The site on this target, a DUF3126 domain-containing protein from Pseudomonadota, poses a problem of mixed chemistry. Hydrophobic side chains lie among acidic ones on and around its strands, next to a loop that presents lysine, threonine and prolines. A binder, here a nanobody, has to cover the nonpolar surface while accommodating the charged and polar groups around it.

Target sequence: MQAQDVGRLQHYLRGVFGNNRLSVKPPAKPTAPVEVYVGEEFLGVLHRDDEEGEISYAFHMVILDEDLPV

Starting nanobody: EVQLVESGGGVVQPGGSLRLSCAASGFISLILAMYWYRQAAGIERELIASISLFGEIDYVDSVKGRFTISRDNSENTMYLQMNSLRAEDTGLYYCTADIIVREGGLLKLYEYWGQGTLVTVSS

Here is the predicted structure of the unmutated complex.
Amino acid sequence: MQAQDVGRLQHYLRGVFGNNRLSVKPPAKPTAPVEVYVGEEFLGVLHRDDEEGEISYAFHMVILDEDLPV
Amino acid sequence: EVQLVESGGGVVQPGGSLRLSCAASGFISLILAMYWYRQAAGIERELIASISLFGEIDYVDSVKGRFTISRDNSENTMYLQMNSLRAEDTGLYYCTADIIVREGGLLKLYEYWGQGTLVTVSS
């Protein structure tokens, strides 16, 4: 994932979620996760998919069962 | 606390095989990416293989076709099958992983390292 892709994804996600505290951290290594945060809280990861001749990005938000309302 | 523990290192002859394991234990929410590094004496630590949560795998050229990384998410364990071993493969092999944990009520992502397992290829 290129640096300019990270910035474009951050801008897009900030718009969609209405939250300027959202940030996208570039990967530290070739297969390292591309991390998404809101403030200091880890929210999930981005995965670039270019199968089928088109480029798309999946945002995998991590939601733990223990965090769901009772 | 989260720990990574390597095993499976040892002494083999050139052309031999070894299978390394890396088991993660502790309160782990999710393991994202896992990696193997090696370090020969007097040389900087080298990333040799990686596997992502999404099944993406990468190898350094010197091990392609000889080493195979895999992971078993149900056991939080990663493997490195090393075939056709050469003297230059001798070194200390570390596993690392990017692991999500709960800390202070928040999800955090940290990089963890094992202590290493020694592989010696000698005749």
């Amino acid at each position: 994932m290129q640096a300019q892709d990270v910035g474009r994804l951050q801008h897009y996600l900030r718009g969609v979620f209405g939250n300027n505290r959202l940030s996208v951290k570039p990967p530290a290594k070739p297969t390292a996760p591309v991390e998404v945060y809101v403030g200091e809280e880890f929210l999930g990861v981005l995965h670039r998919d270019d199968e089928e001749g088109e480029i798309s990005y999946a945002f995998h938000m991590v939601i733990l069962d223990e965090d769901l309302p009772v | 606390e989260v720990q990574l523990v390597e095993s499976g290192g040892g002494v083999v002859q050139p052309g031999g095989s070894l299978r390394l394991s890396c088991a993660a234990s502790g309160f782990i929410s999710l393991i994202l990416a896992m990696y193997w590094y090696r370090q020969a004496a007097g040389i900087e630590r080298e990333l040799i293989a990686s596997i992502s949560l999404f099944g993406e795998i990468d190898y350094v050229d010197s091990v392609k076709g000889r080493f195979t990384i895999s992971r078993d998410n149900s056991e939080n364990t990663m493997y490195l099958q090393m075939n056709s071993l050469r003297a230059e493969d001798t070194g200390l092999y570390y596993c690392t992983a990017d692991i999500i944990v709960r800390e202070g009520g928040l999800l955090k992502l940290y990089e963890y390292w094992g202590q290493g397992t020694l592989v010696t290829v000698s005749s």

Numbering is sequential along each chain and follows no antibody scheme. All structures and effects described here come from computation, and none has been measured experimentally.

## Mutant 1: L109K

The binder's L109, in CDR3, rests against target E35 and F42. For binding to the target, L109K is predicted to be highly beneficial. The lysine gives up F42 but stays against E35 and forms a salt bridge with it, while several other contacts shift. A positive charge probably suits this carboxylate much better than a purely nonpolar side chain does. The change is carried forward.

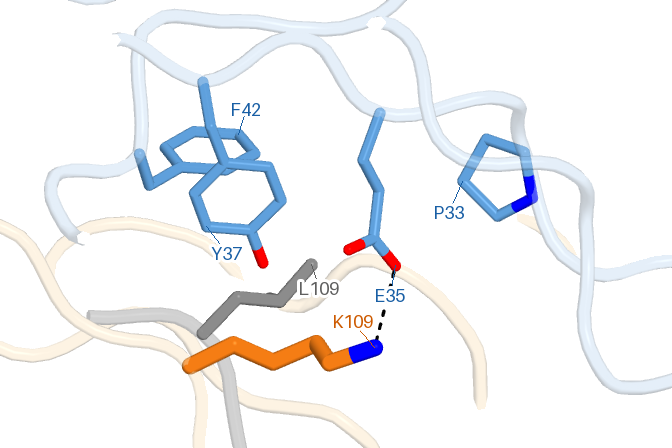
L109K, with the old side chain in gray, the new one in orange, and target P33, E35, Y37 and F42 in blue. Throughout, dashed lines are the polar contacts of just the one model drawn; the discussion ignores those that don't recur across predictions.

## Mutant 2: L32Y

In CDR1, L32 sits among target P33, E35 and F42. The L32Y variant is predicted to bind far less strongly than the best design so far. Modelling yields no reliable placement for it, so there are no new contacts to interpret. The space may simply be too tight for an aromatic ring. L32 stays.

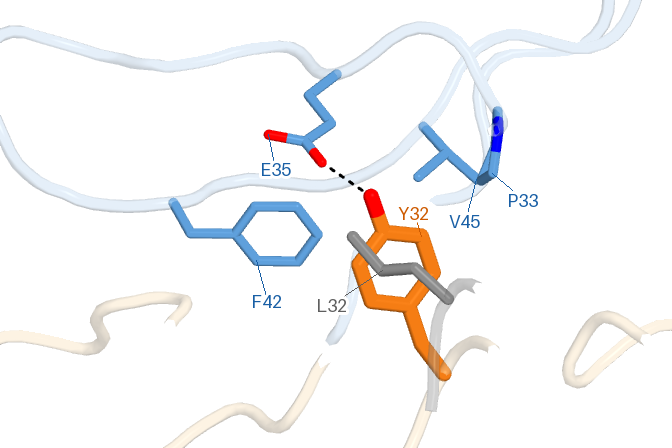
L32Y with target P33, E35, F42 and V45.

## Mutant 3: D58W

D58, in CDR2, only grazes target P30 and T31. It would seem that D58W leaves predicted affinity higher. The tryptophan lies against P30, while binder S50 gains a hydrogen bond to the P30 backbone and binder E56 meets T31. Aromatic rings pack well on proline, which plausibly helps settle CDR2 onto this loop. W58 is kept.

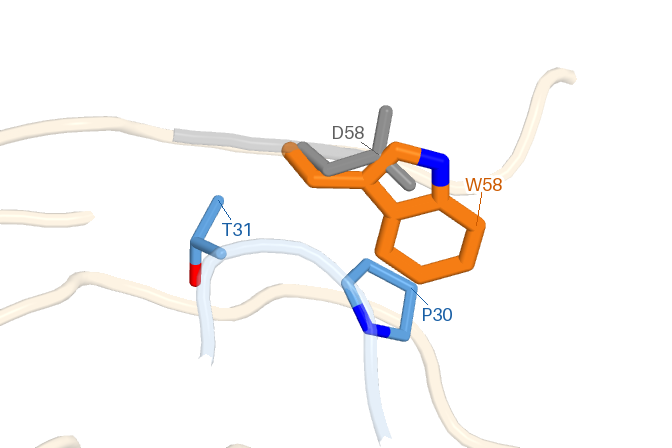
D58W beside target P30 and T31.

## Mutant 4: I100M

The CDR3 residue I100 contacts target F42. For binding, I100M is computed to be detrimental. Methionine still reaches F42, and binder L30 now does too, but binder L32 loses it. Binder L107 also loses its backbone hydrogen bond with F42 and its contact with target V62. The longer side chain appears to disturb its neighbours, and the change is dropped.

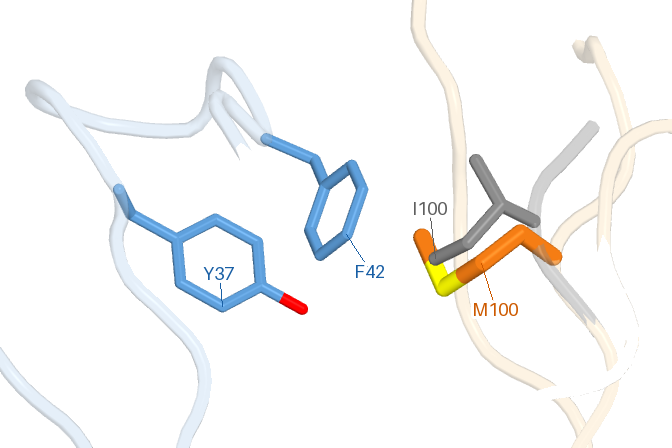
I100M with target Y37 and F42.

## Mutant 5: L30I+L32V+G105R

In CDR1, L30 lies at the fringe of target V62, and L32 contacts P33, E35 and F42. In CDR3, G105 hardly reaches target E41. The triple variant is expected to bind much less strongly than the best design so far.

I30 now meets V62, but V32 retains only P33, and R105 remains marginal to E41. Binder R102 loses target E66, and binder L107 stops packing against F42. Valine may be too short to fill the space at 32, though no one change can be blamed. None is kept.

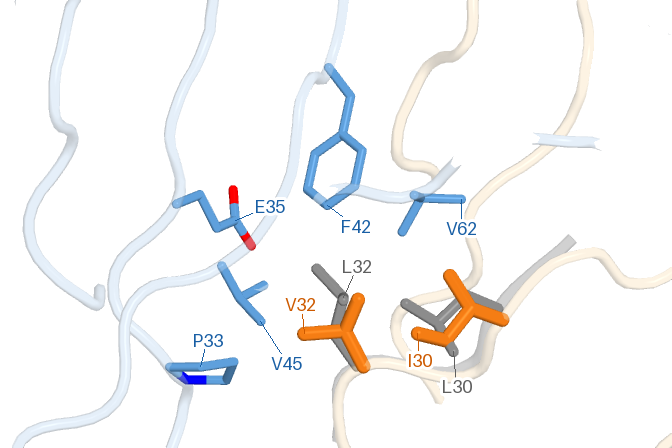
L30I+L32V with target P33, E35, F42, V45 and V62.

## Mutant 6: S52N+I100V+R102K

S52 in CDR2 touches target T31. In CDR3, I100 touches target F42, while R102 lies along L64 and E66 and forms salt bridges with E66 and D67. For binding, the combination is predicted to be beneficial.

N52 adds a hydrogen bond to the T31 backbone, V100 keeps F42, and K102 keeps both salt bridges without the packing. Binder L32 gains target V45, although binder D98 comes close to the like-charged target E35. The new hydrogen bond is a plausible contributor, but this mutant does not isolate it. All three changes go forward.

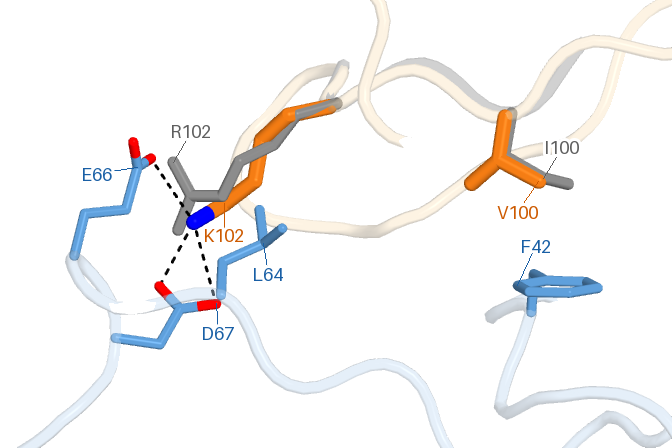
I100V+R102K with target F42, L64, E66 and D67.

## Mutant 7: S50L

S50, in CDR2, hydrogen-bonds to target T31 and the backbone of P30. In the model, S50L seems to leave affinity lower. Leucine touches T31 but makes neither bond, and the hydrogen bond from binder framework residue Y37 to target K29 also disappears. Nonpolar contact is probably a poor substitute for a small hydroxyl here. S50 stays.

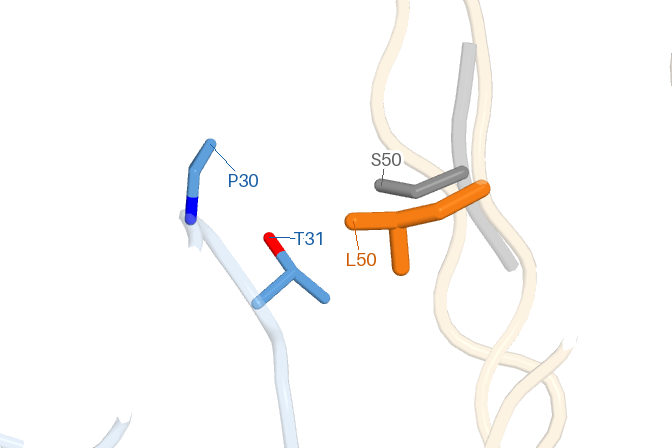
S50L beside target P30 and T31.

## Mutant 8: Y35L+S50I+N52S

Y35 in CDR1 lies against target K29. In CDR2, S50 hydrogen-bonds to target P30 and T31, and N52 to the T31 backbone. This variant is computed to bind less strongly than the best design so far.

L35 keeps K29, I50 touches K29 and P30, and S52 touches P33. The hydrogen bonds from 50 and 52 are gone, as is the one from binder Y37, and a new salt bridge between binder D98 and K29 apparently does not compensate. The individual effects are not separated, and the set is discarded.

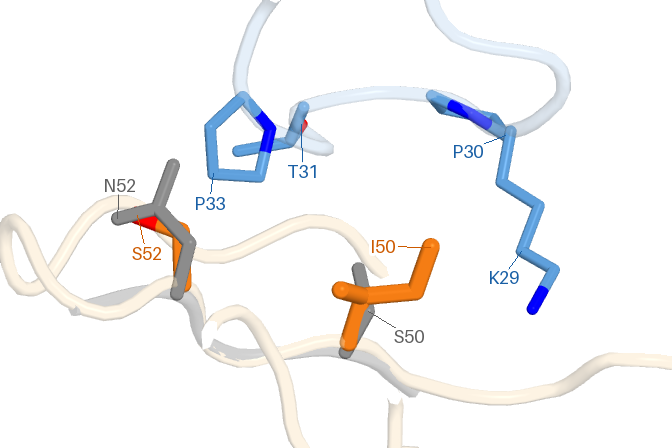
S50I+N52S with target K29, P30, T31 and P33.

## Mutant 9: I51L

I51, in CDR2, makes only glancing contact with target T31. For predicted binding, I51L is about neutral. Leucine is just as peripheral, although neighbouring N52 picks up target P33. This side chain likely contributes little to the interface, and I51 is retained.

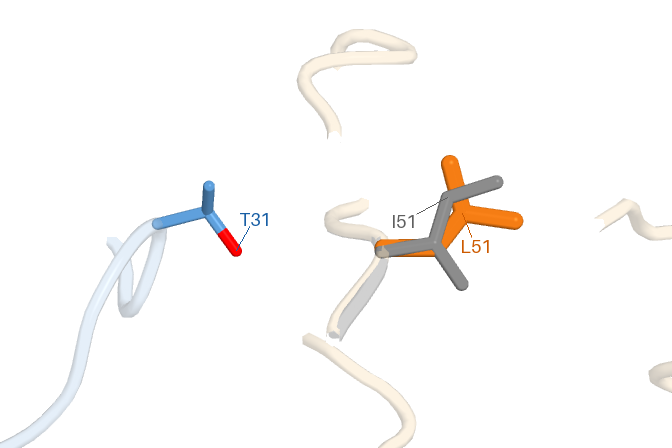
I51L near target T31.

## Mutant 10: E56D

E56, also in CDR2, rests on target T31 and hydrogen-bonds to H47. It would seem that E56D leaves computed affinity about where it was. Aspartate preserves both interactions, and binder N52 again gains target P33. Either acid appears long enough for the job. E56 stays.

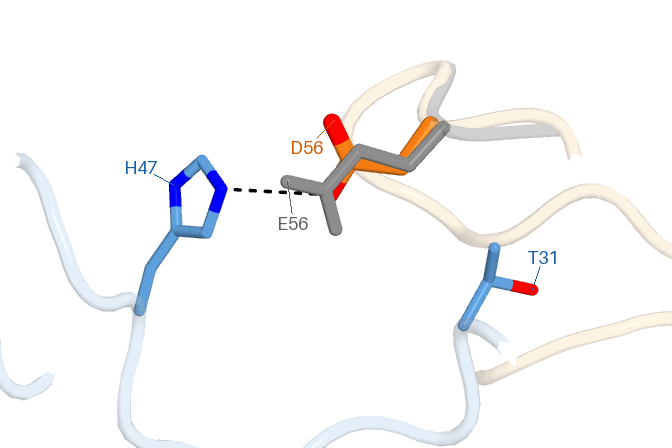
E56D with target T31 and H47.

## Mutant 11: E111N

E111, in CDR3, forms a salt bridge with target K29. The E111N variant is predicted to bind about as strongly as the best design so far. Asparagine scarcely reaches K29, and binder Y37 loses its hydrogen bond to that lysine. The lost contacts do not explain the result, though water may replace them at little cost. The change is not adopted.

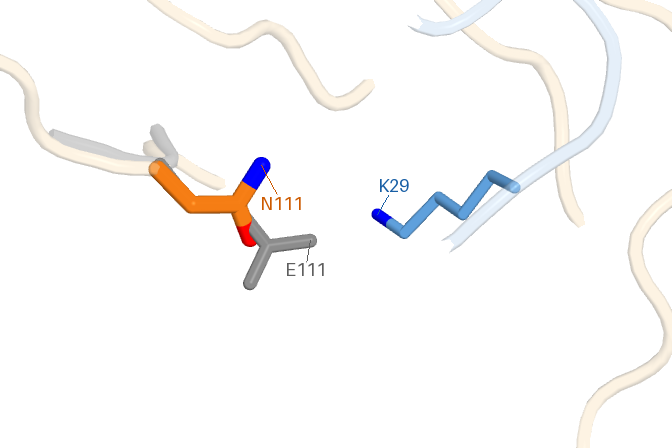
E111N near target K29.

## Mutant 12: L107K

L107, in CDR3, pairs backbone to backbone with target F42, and its side chain covers F42, V62 and L64. For binding, L107K is modelled as roughly neutral. Lysine keeps all these contacts, adding a salt bridge and a backbone hydrogen bond to target E41 and a hydrogen bond to the V62 backbone. Its aliphatic stem probably stands in for leucine, while the cost of desolvating its charge may cancel the polar gains. L107 remains.

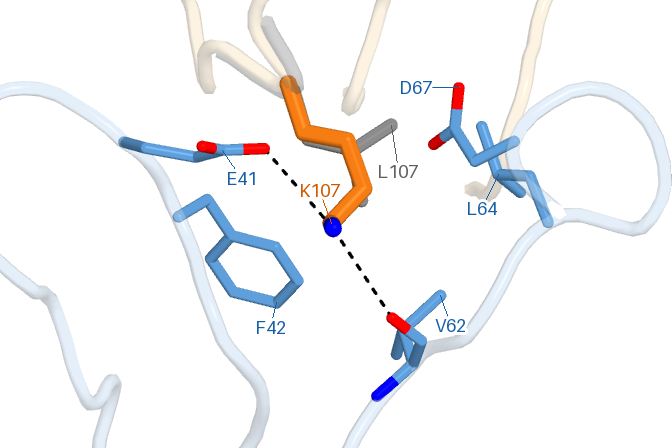
L107K with target E41, F42, V62, L64 and D67.

## Mutant 13: K102R

K102, in CDR3, pairs with target E66 and D67, and this change restores the starting residue. K102R appears to leave predicted affinity essentially unchanged. Arginine holds both salt bridges and again lies along L64 and E66. The positive charge seems to matter more than the extra packing, which suggests that the gain in mutant 6 comes from S52N, I100V or both. K102 stays.

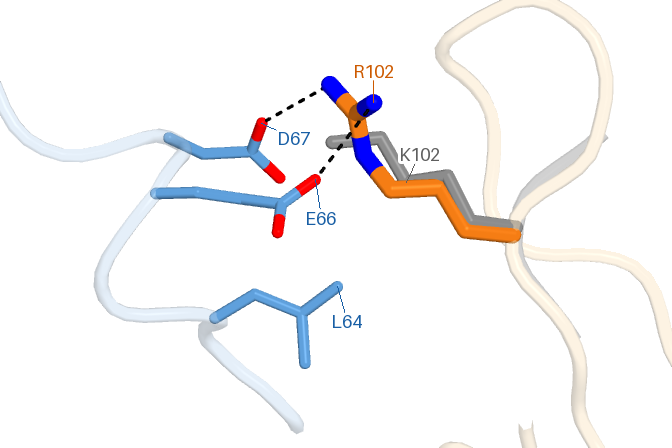
K102R with target L64, E66 and D67.

## Mutant 14: V101I

V101, in CDR3, has no persistent contact with the target. The V101I variant is expected to bind about as strongly as the best design so far. Isoleucine finds no partner either, so the added methyl group presumably has nothing to act on. V101 is retained.

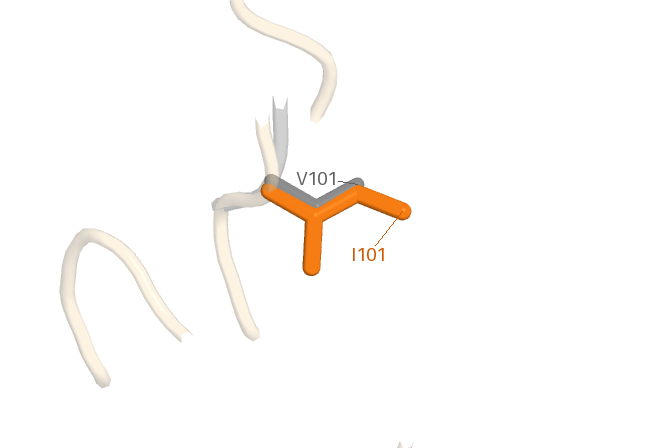
V101I, with no target residue near enough to be drawn.

## Mutant 15: Y35W+S50Q+W58L

These CDR1 and CDR2 residues all face one target loop: Y35 touches K29, S50 hydrogen-bonds to P30 and T31, and W58 covers P30. For binding, the combination is predicted to be severely detrimental.

W35 keeps K29, reaches A32 and bonds to the P30 backbone. Q50 bonds only to T31, and L58 contacts T31 instead of P30. Binder N52 and E56 lose their packing on T31, and Y37 its bond to K29. Added bulk at 35 and 50 may displace the loop just as its aromatic cover is removed, but the share of each change is unknown. None is kept.

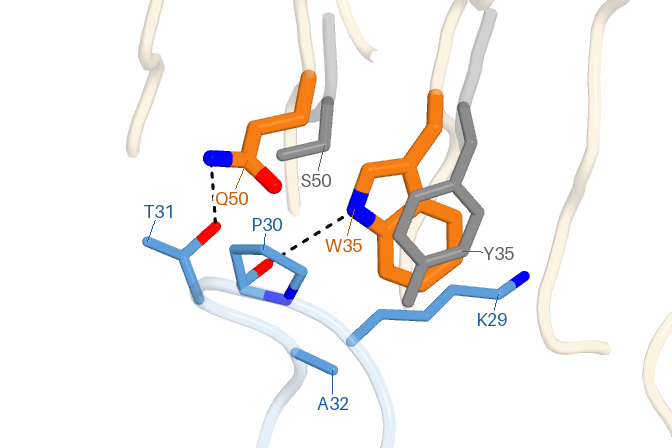
Y35W+S50Q with target K29, P30, T31 and A32.

## Mutant 16: L106G

L106, in CDR3, leans on target E41. It would seem that L106G leaves modelled affinity much where it was. Glycine loses most of that contact, but binder L107 gains a backbone hydrogen bond to E41, and binder K102 reaches target L64. The leucine may add little, or these adjustments may offset its loss. L106 stays.

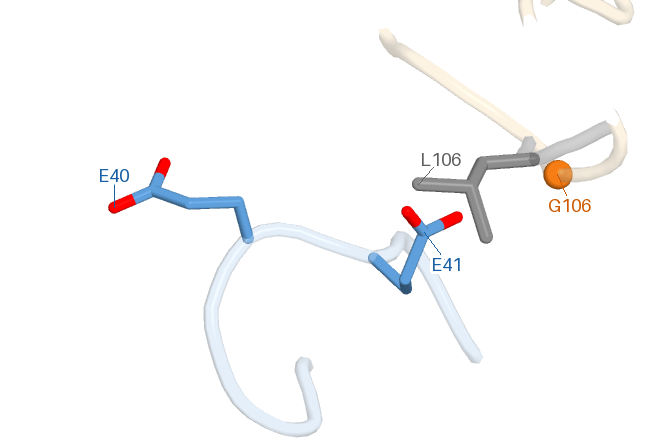
L106G beside target E40 and E41.

## Mutant 17: L107D

The CDR3 residue L107 covers target F42, V62 and L64 and shares a backbone hydrogen bond with F42. For binding, L107D is computed to be detrimental. Aspartate keeps the F42 interactions but loses V62 and L64, and it sits near the acidic E41 and D67. Binder K102 also loses its salt bridge with target E66. Since lysine is tolerated here, the likely trouble is a negative charge on a side chain with little nonpolar surface. The change is dropped.

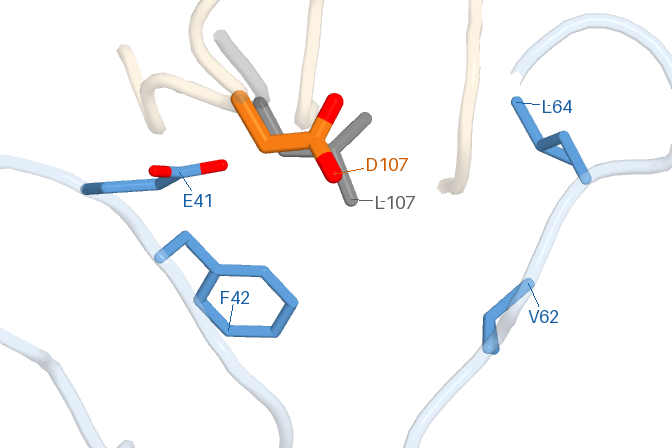
L107D with target E41, F42, V62 and L64.

## The resulting design

The best design overall is mutant 6, which carries S52N+D58W+I100V+R102K+L109K relative to the start. It is predicted to bind far better than the starting nanobody, and its interface is modelled with confidence.

Final sequence: EVQLVESGGGVVQPGGSLRLSCAASGFISLILAMYWYRQAAGIERELIASINLFGEIWYVDSVKGRFTISRDNSENTMYLQMNSLRAEDTGLYYCTADIVVKEGGLLKKYEYWGQGTLVTVSS

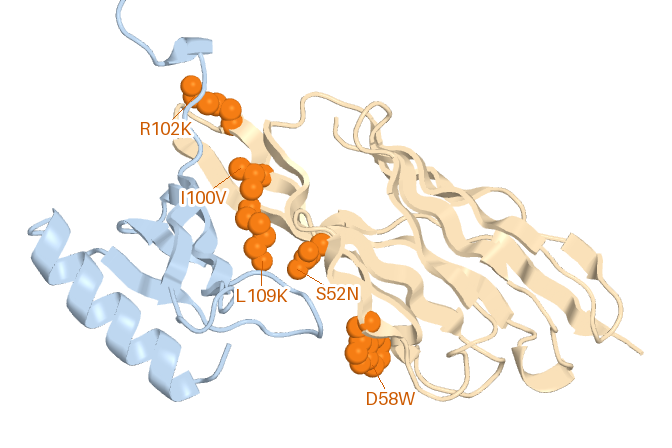
The whole final complex, with the target in pale blue, the binder in pale orange and the side chains that differ from the start as orange spheres.

## What this target wants

The predictions favor positive charges facing the target's acids. The clearest case is lysine at binder position 109, opposite target E35. At 102, lysine and arginine serve about equally against target E66 and D67. Not every salt bridge matters, however: removing one at 111 or adding one at 107 makes little computed difference.

Along the target loop from K29 to P33, the predictions favor tryptophan at binder position 58 over P30 and a small hydrogen-bonding serine at 50. Asparagine at 52 fits this pattern, though it is never tested alone.

Over the target's hydrophobic surface, the favored binder has leucine at 32 and a compact branched residue at 100, both against F42. Position 107 pairs with the F42 backbone and calls for enough aliphatic length to reach V62 and L64. Binder F54 covers target V45, H47 and H60, but is not varied. Binder positions 51, 56, 101 and 106 tolerate the changes tried.

The predictions argue against tyrosine at 32, methionine at 100, a larger side chain in place of serine at 50, and aspartate at 107, where the target's own acids lie close by.